# Mutating a nanobody against a winged helix-turn-helix regulator

The target is a winged helix-turn-helix transcriptional regulator from an unclassified Streptomyces, or possibly one domain of it.

Target sequence: MTQETGPVPSVLDPEHPPPGEQPPDLDHCREIHETLTILGDRWSLIIIGQLRDRRLRFGELQRAASGISQRMLTLTLRRLEREGLIARTAYAAVPPRVEYSLTEVGSALLGPALELGRWADTHLDTIRVSRRHYDERLPE

Starting nanobody: QVQLVESGGGLVQAEGSLRLSCLVSGDISSYIEMGWYRQAPGKQREFVARIWNDGSIDYADSVRGRFTISKDNSKKTLYLQMGSLQPEDTAVYYCRLLSFAEYWGQGTQVTVSS

Predicted complex (target, then binder):
């Protein structure tokens, strides 16, 4: 009986799933992880925040994201566009006009990002103490 | 840690003026925007005005032409100059700062009597 040691392992044993179940898809997990790295990229989050409820041109973004180089802004915008988080819109005008804006998916990322930032801020002192204790175990 | 403290609320007659202040404690050298929101009894909190770190300013349509947002970096203070106040402007006004996280003040009551 609780000799459920054998029968239940199929629910909890990913190496031997019961027939009809599949093990975790490691490629899918890798892709989720890669997507989440945007949350750790400072410039990506800053650019997304600057585009909330407005459209900006390249120069306006560079001024709003104080300290970003032209090269880094270019790379960040390409990444965000590739991930489907921003849209690049070119207007037929004189001079030519290109604007950046959030997509629906990009806008949806703001909430989760701010919650994670709040978590980090709330626990920062605890994390600092942990880092210091770890570092104090190292030889000088 | 960032803290926001509002002041300047009170009771004022219609067509009157008030100036709200929001003192920011801490050194916020990198922020995205600061702003004012308000919440009237029984309603959801609504946007009033914001100033982006690049100096750009947005206002809600309901306050356009009557309210002016500004900041003084040396005093670490955000302001909302409210003119031509109407009873519909009665609400608790909140200061908000957006950076890596979202910060709110405790709010200051503004009451406009007819």
């Amino acid at each position: 009986m609780t000799q459920e040691t054998g029968p239940v392992p199929s629910v909890l044993d990913p190496e031997h799933p019961p027939p009809g179940e599949q093990p975790p898809d490691l490629d899918h997990c890798r892709e989720i992880h890669e997507t989440l790295t945007i949350l750790g990229d400072r410039w990506s989050l800053i650019i997304i925040g600057q585009l909330r409820d407005r459209r900006l041109r390249f120069g306006e973004l560079q001024r709003a994201a104080s300290g970003i180089s032209q090269r880094m802004l270019t790379l960040t915008l390409r990444r965000l566009e590739r991930e489907g988080l921003i849209a690049r819109t070119a207007y037929a005008a004189v001079p030519p006009r290109v604007e950046y804006s959030l997509t629906e998916v990009g806008s949806a990322l703001l909430g989760p990002a701010l919650e994670l930032g709040r978590w980090a801020d709330t626990h920062l002192d605890t994390i600092r103490v942990s880092r210091r204790h770890y570092d104090e175990r190292l030889p000088e | 840690q960032v803290q926001l403290v509002e002041s300047g609320g009170g009771l004022v007659q219609a067509e009157g003026s008030l100036r709200l202040s929001c003192l920011v404690s801490g050194d916020i050298s990198s922020y995205i925007e600061m702003g004012w929101y308000r919440q009237a009894p029984g309603k959801q909190r609504e946007f009033v005005a914001r100033i982006w770190n690049d100096g750009s300013i947005d206002y809600a349509d309901s306050v356009r032409g009557r309210f002016t947002i500004s900041k003084d970096n040396s005093k670490k203070t955000l302001y909302l100059q409210m003119g031509s106040l109407q009873p519909e402007d009665t609400a608790v006004y909140y200061c908000r700062l957006l950076s890596f996280a979202e910060y709110w003040g405790q709010g200051t009551q503004v009451t406009v009597s007819s």

The site includes target helix residues G49, Q50, A64, L114, G117, R118 and D121, plus a charged loop carrying R52, D53 and R54. The binder's CDR1 and CDR2 face that loop and its surroundings, while CDR3 lies along target L114 to D121. Numbering is sequential along each chain.

Every structure here is computed, and each mutation's effect is inferred from those predictions rather than measured. Each round mutates the working design, meaning the best so far.

## Round 1: S99D

Problem: Give me a call on S99D: keep, cut, or indifferent?

Solution: Cut; predicted binding worsens. Binder S99 only grazes target L114, and the aspartate variant cannot be placed reliably, so contacts leave the loss unexplained.

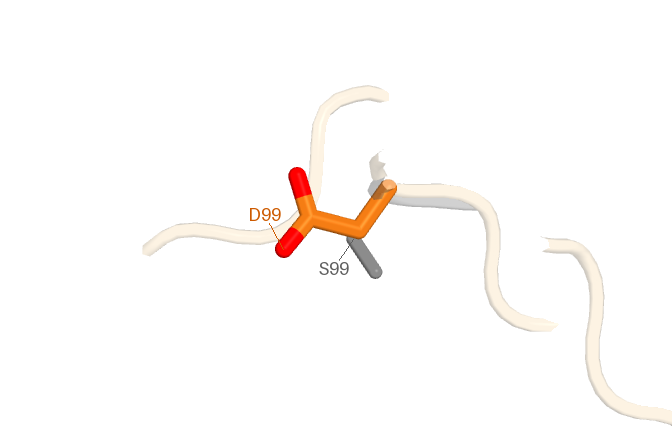
S99D, with no target residue near enough to draw; close-ups show old side chains gray, new ones orange and target residues blue. In every panel, a dashed line is a polar contact in that particular model; the description keeps to bonds found in a majority of the models.

## Round 2: I32F+S99K

Problem: Can you tell me how binding shifts, if at all, with I32F+S99K?

Solution: It is predicted to shift sharply downward. Binder I32 rests against target G49 and Q50, while S99 contributes little contact. The variant's pose is uncertain, and either the bulky ring or the added charge could be responsible.

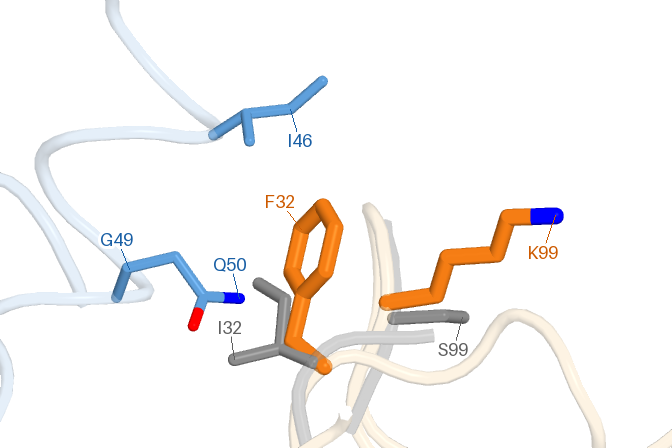
I32F+S99K with target I46, G49 and Q50.

## Round 3: A101G

Problem: Might the A101G variant bind more poorly?

Solution: Yes, much poorer binding is expected. Binder A101 sits against target G117 and R118; with glycine, no dependable pose emerges. Removing the methyl group may both sacrifice packing and loosen CDR3.

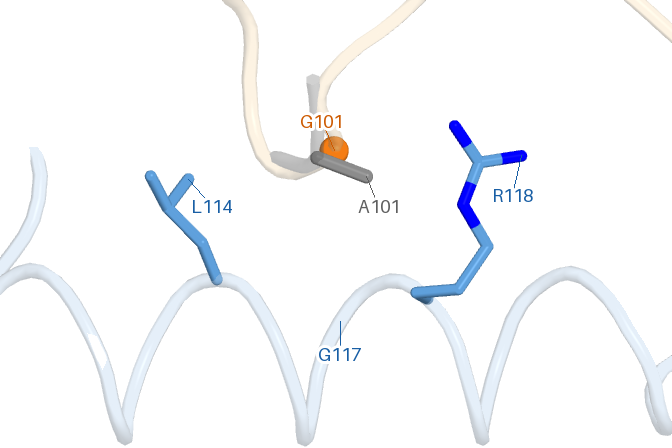
A101G laid onto the earlier pose, with target L114, G117 and R118.

## Round 4: I32Y

Problem: Should I32Y be avoided?

Solution: Yes, predicted binding drops. Tyrosine keeps contact with target G49 but trades Q50 for I46. Binder E33 also loses its salt bridge to target R52, and binder F100 its packing against target D121, suggesting that the larger side chain displaces the nanobody.

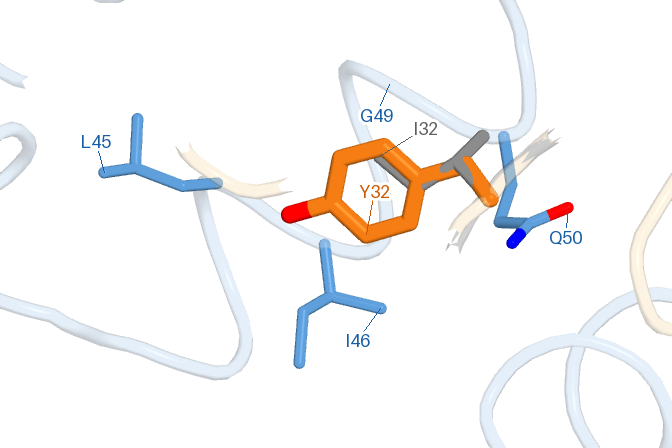
I32Y with target L45, I46, G49 and Q50.

## Round 5: L98I

Problem: What is your call on L98I: keep, cut, or indifferent?

Solution: Keep; predicted binding improves, and L98I enters the working design. In CDR3, leucine lies against target L114, whereas isoleucine only brushes L114 and R52. These contacts do not explain the gain, though branching nearer the backbone might steady the loop.

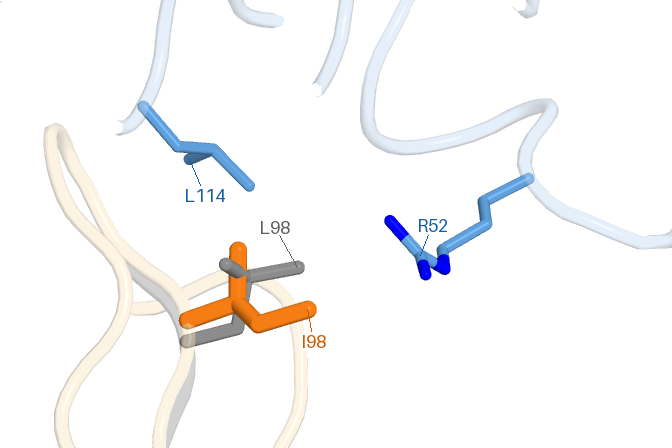
L98I with target R52 and L114.

## Round 6: W52N+A101K

Problem: How does binding shift, if at all, with W52N+A101K?

Solution: Steeply downward, the prediction says, with no reliable pose. Binder W52 covers target Q50, R52 and R54, and binder A101 fits against target G117 and R118. Losing the broad ring could hurt, as could putting a long, positive lysine beside an arginine.

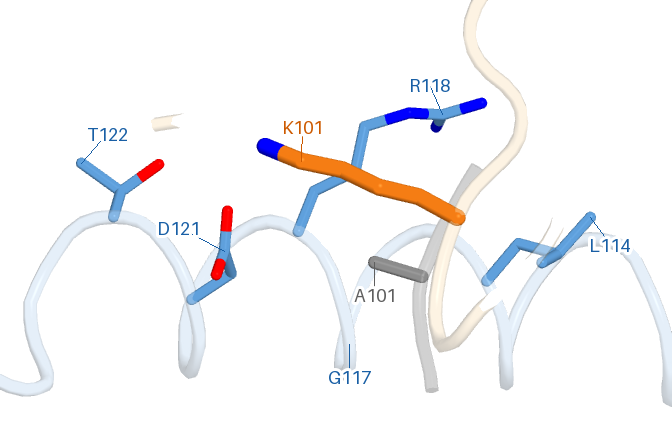
A101K with target G117, R118 and D121.

## Round 7: N53E

Problem: Would you expect the N53E variant to bind more poorly?

Solution: Yes, far weaker binding is predicted. In CDR2, N53 hydrogen-bonds to target Q50 and the backbone of A64. Glutamate merely skims those residues and target S66, plausibly because it is longer and cannot donate hydrogen bonds as an amide does.

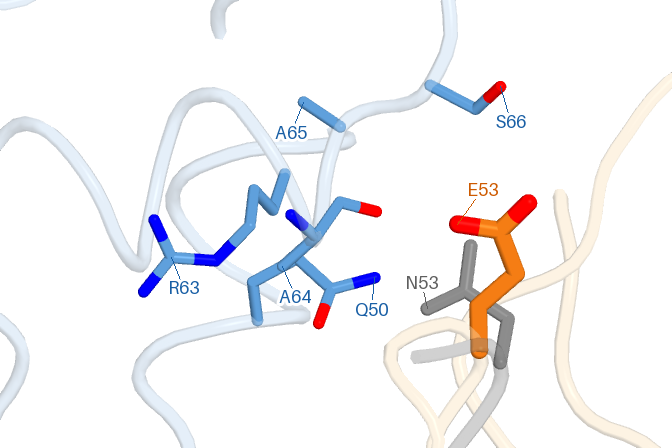
N53E with target Q50, A64 and S66.

## Round 8: D54Y

Problem: Is D54Y one to avoid?

Solution: Yes, modelled binding falls. Binder D54 forms a salt bridge with target R54 and contacts target A64. Tyrosine packs against both and hydrogen-bonds to the arginine, but that apparently cannot replace the charge pairing.

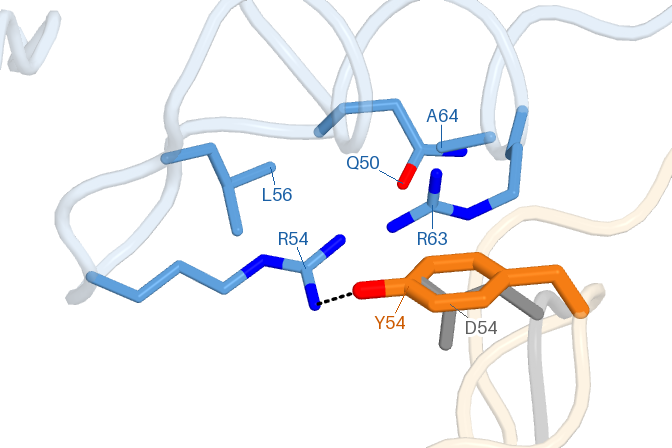
D54Y with target R54 and A64.

## Round 9: S99D+A101E

Problem: Keep, cut, or indifferent: where do you put S99D+A101E?

Solution: Cut; computed binding worsens greatly, and the pose is unresolved. Binder S99 scarcely reaches target L114, yet S99D was already unfavorable alone. Glutamate could in principle pair with target R118, but may be too large for alanine's place against the helix.

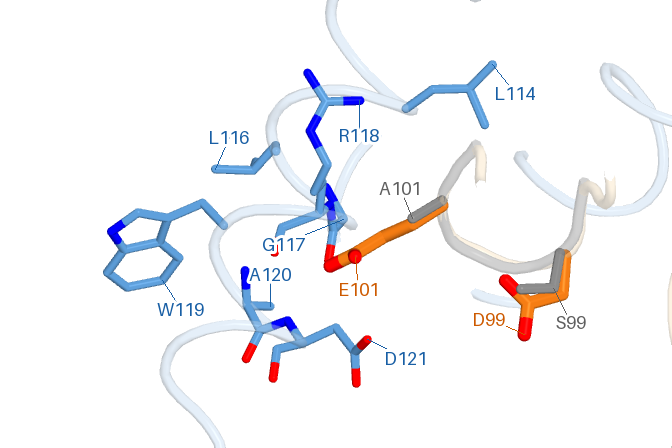
S99D+A101E laid onto the earlier pose, with target L114, G117, R118 and D121.

## Round 10: F100Y+Y103W

Problem: Could you say how binding moves, if at all, with F100Y+Y103W?

Solution: It is predicted to move upward, and both mutations join the working design. Beforehand, binder F100 only grazes target A113, L114 and G117, while binder Y103 hydrogen-bonds to target D121. Afterward, Y100 packs against target G117 and D121 and takes over the hydrogen bond, while W103 lightly touches target R118 and D121. The new hydroxyl may help, but this round cannot divide the credit.

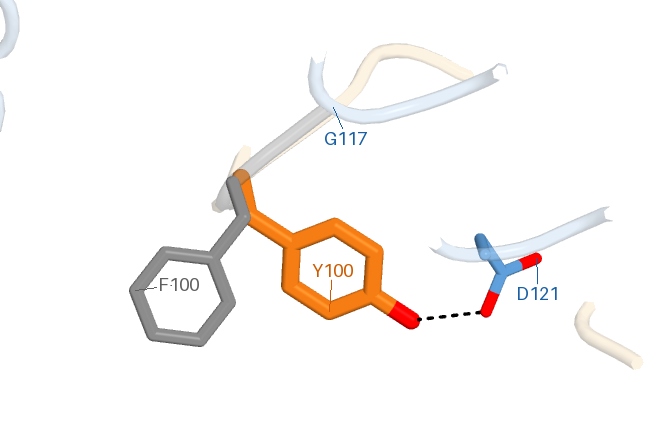
F100Y with target G117 and D121.

## Round 11: R96L

Problem: Might R96L be expected to weaken binding?

Solution: No; it is predicted to bind better, and the working design gains R96L. Binder R96 holds a positive charge near target R52. Neutral leucine hardly contacts that arginine, so the benefit probably comes from relieving repulsion.

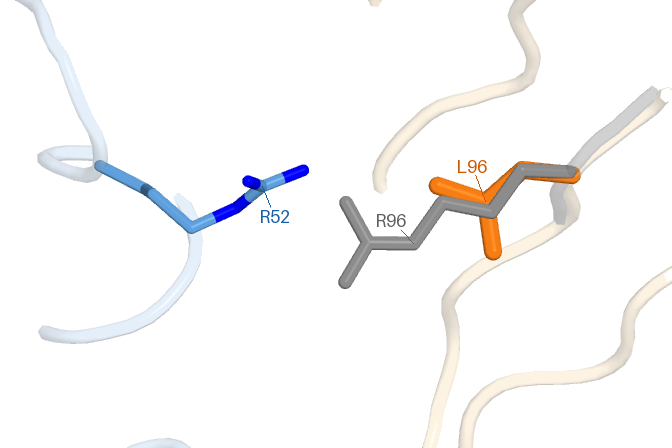
R96L with target R52.

## Round 12: Y100F+A101G

Problem: Should we avoid Y100F+A101G?

Solution: Yes, predicted binding drops sharply. Phenylalanine still lies against target G117 and D121 but loses the hydrogen bond, and glycine gives up alanine's packing against target R118. Binder E102 also loses its backbone hydrogen bond to that arginine. New contact between binder I98 and target R52 evidently does not compensate.

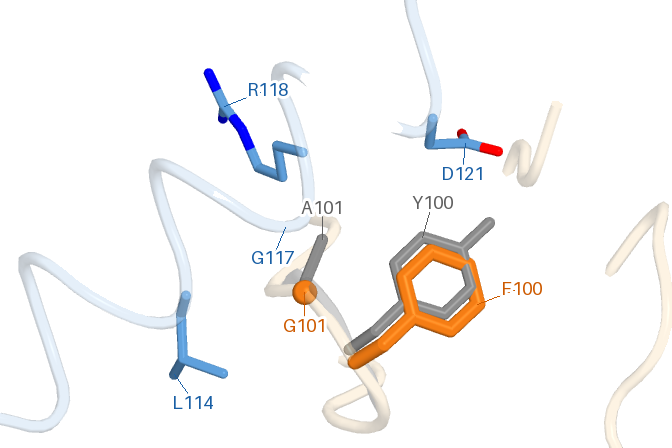
Y100F+A101G with target L114, G117, R118 and D121.

## Round 13: I98L+Y100F

Problem: Give me a verdict on I98L+Y100F: keep, cut, or indifferent?

Solution: Cut; modelled binding is much worse. Binder I98 by now rests against target L114, and leucine keeps that contact while adding target R52. Phenylalanine again forfeits the hydrogen bond to target D121. That recurring loss is suggestive, although reversing the favorable L98I may also matter.

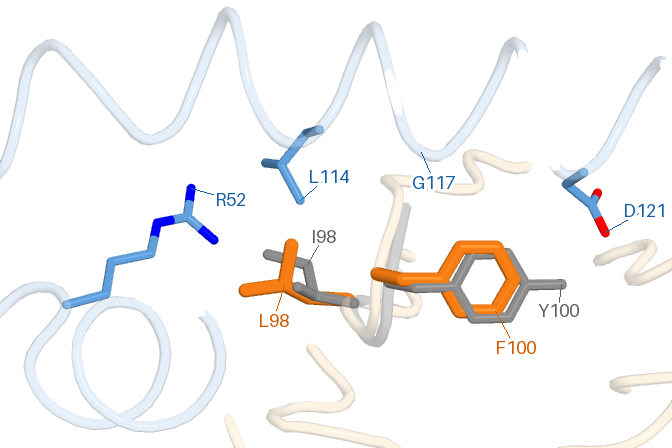
I98L+Y100F with target R52, L114, G117 and D121.

## Round 14: I32N

Problem: Which way, if either, does I32N shift binding?

Solution: Far downward, by prediction. Isoleucine packs against target G49 and Q50, whereas the asparagine variant finds no convincing placement. Together with I32Y, this suggests the spot needs a nonpolar side chain of moderate size.

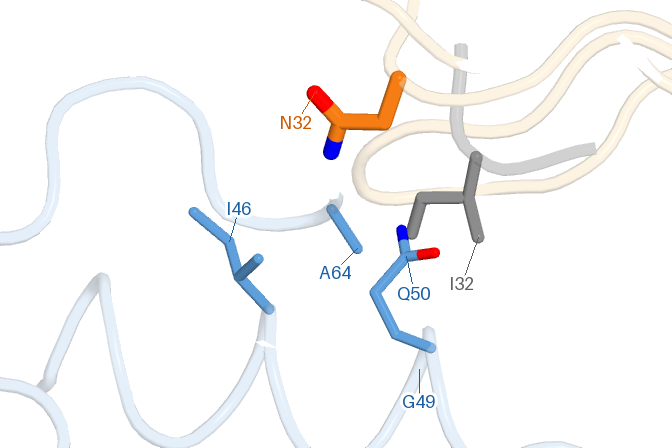
I32N with target I46, G49, Q50 and A64.

## Round 15: R50Y

Problem: Might the R50Y variant bind the target less well?

Solution: Yes, much weaker binding is expected, and the pose becomes uncertain. Binder R50 sits near the like-charged target R52, as binder R96 did, but it also forms a salt bridge with target D53. Losing that bridge probably outweighs any relief from repulsion.

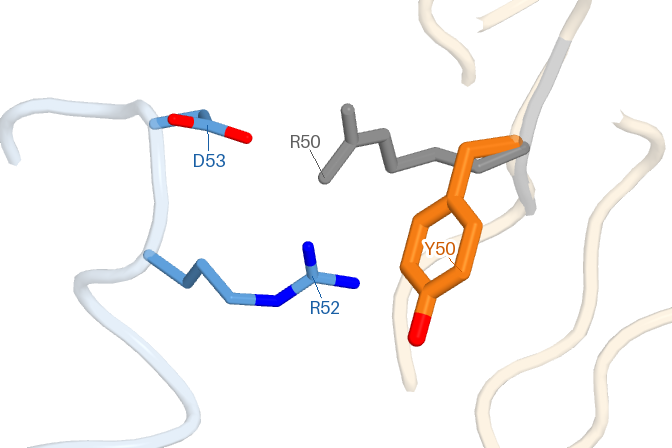
R50Y laid onto the earlier pose, with target R52 and D53.

## Round 16: Y100M

Problem: Should Y100M be avoided?

Solution: Yes, computed binding declines. Methionine contacts target L45, abandoning tyrosine's packing against target G117 and D121 and its hydrogen bond. Binder W103 now hydrogen-bonds to target D121, which may soften the loss.

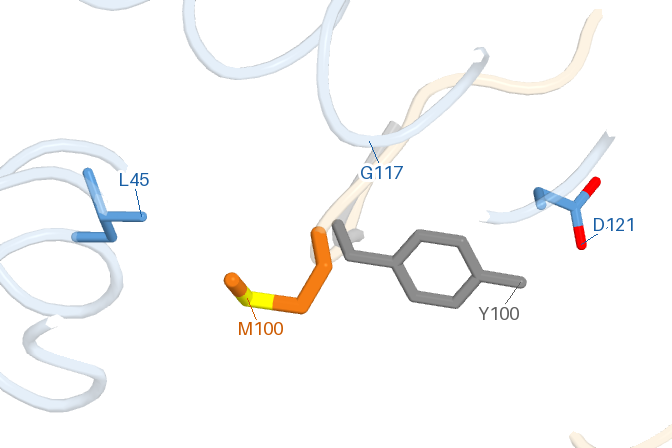
Y100M with target L45, G117 and D121.

## What this target wants

The best design carries R96L+L98I+F100Y+Y103W. Its modelled interface is confident, and it is predicted to bind far better than the starting nanobody.

Final sequence: QVQLVESGGGLVQAEGSLRLSCLVSGDISSYIEMGWYRQAPGKQREFVARIWNDGSIDYADSVRGRFTISKDNSKKTLYLQMGSLQPEDTAVYYCLLISYAEWWGQGTQVTVSS

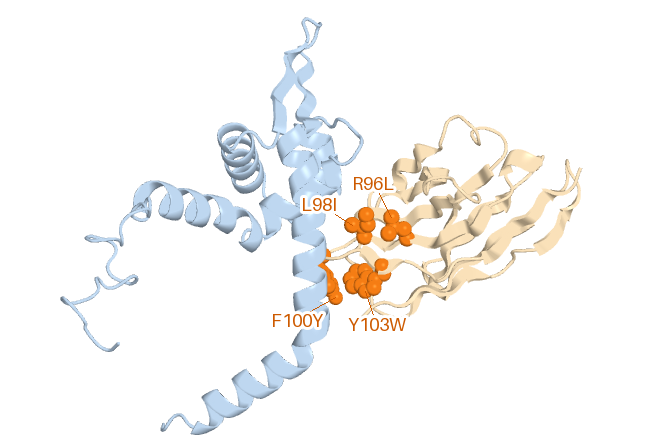
The final complex, target pale blue and binder pale orange, with the side chains of R96L+L98I+F100Y+Y103W as orange spheres.

Around the target's charged loop, the predictions favor keeping three salt bridges: binder E33, R50 and D54 with target R52, D53 and R54, respectively. Nearby, they favor the binder's medium-sized, nonpolar I32, its hydrogen-bonding N53 and probably its broad W52, which was never mutated alone.

In CDR3, they favor neutral leucine at 96, isoleucine at 98 beside target L114, a tyrosine at 100 that hydrogen-bonds to target D121, and a small alanine at 101 against target R118, which the backbone of binder E102 also engages. The separate value of binder W103 is unknown.

The predictions argue against aromatic or polar replacements at binder position 32, charge at 53 or 99, and glycine or, less certainly, long charged side chains at 101. Before removing a charge that looks repulsive, check whether it also holds a salt bridge.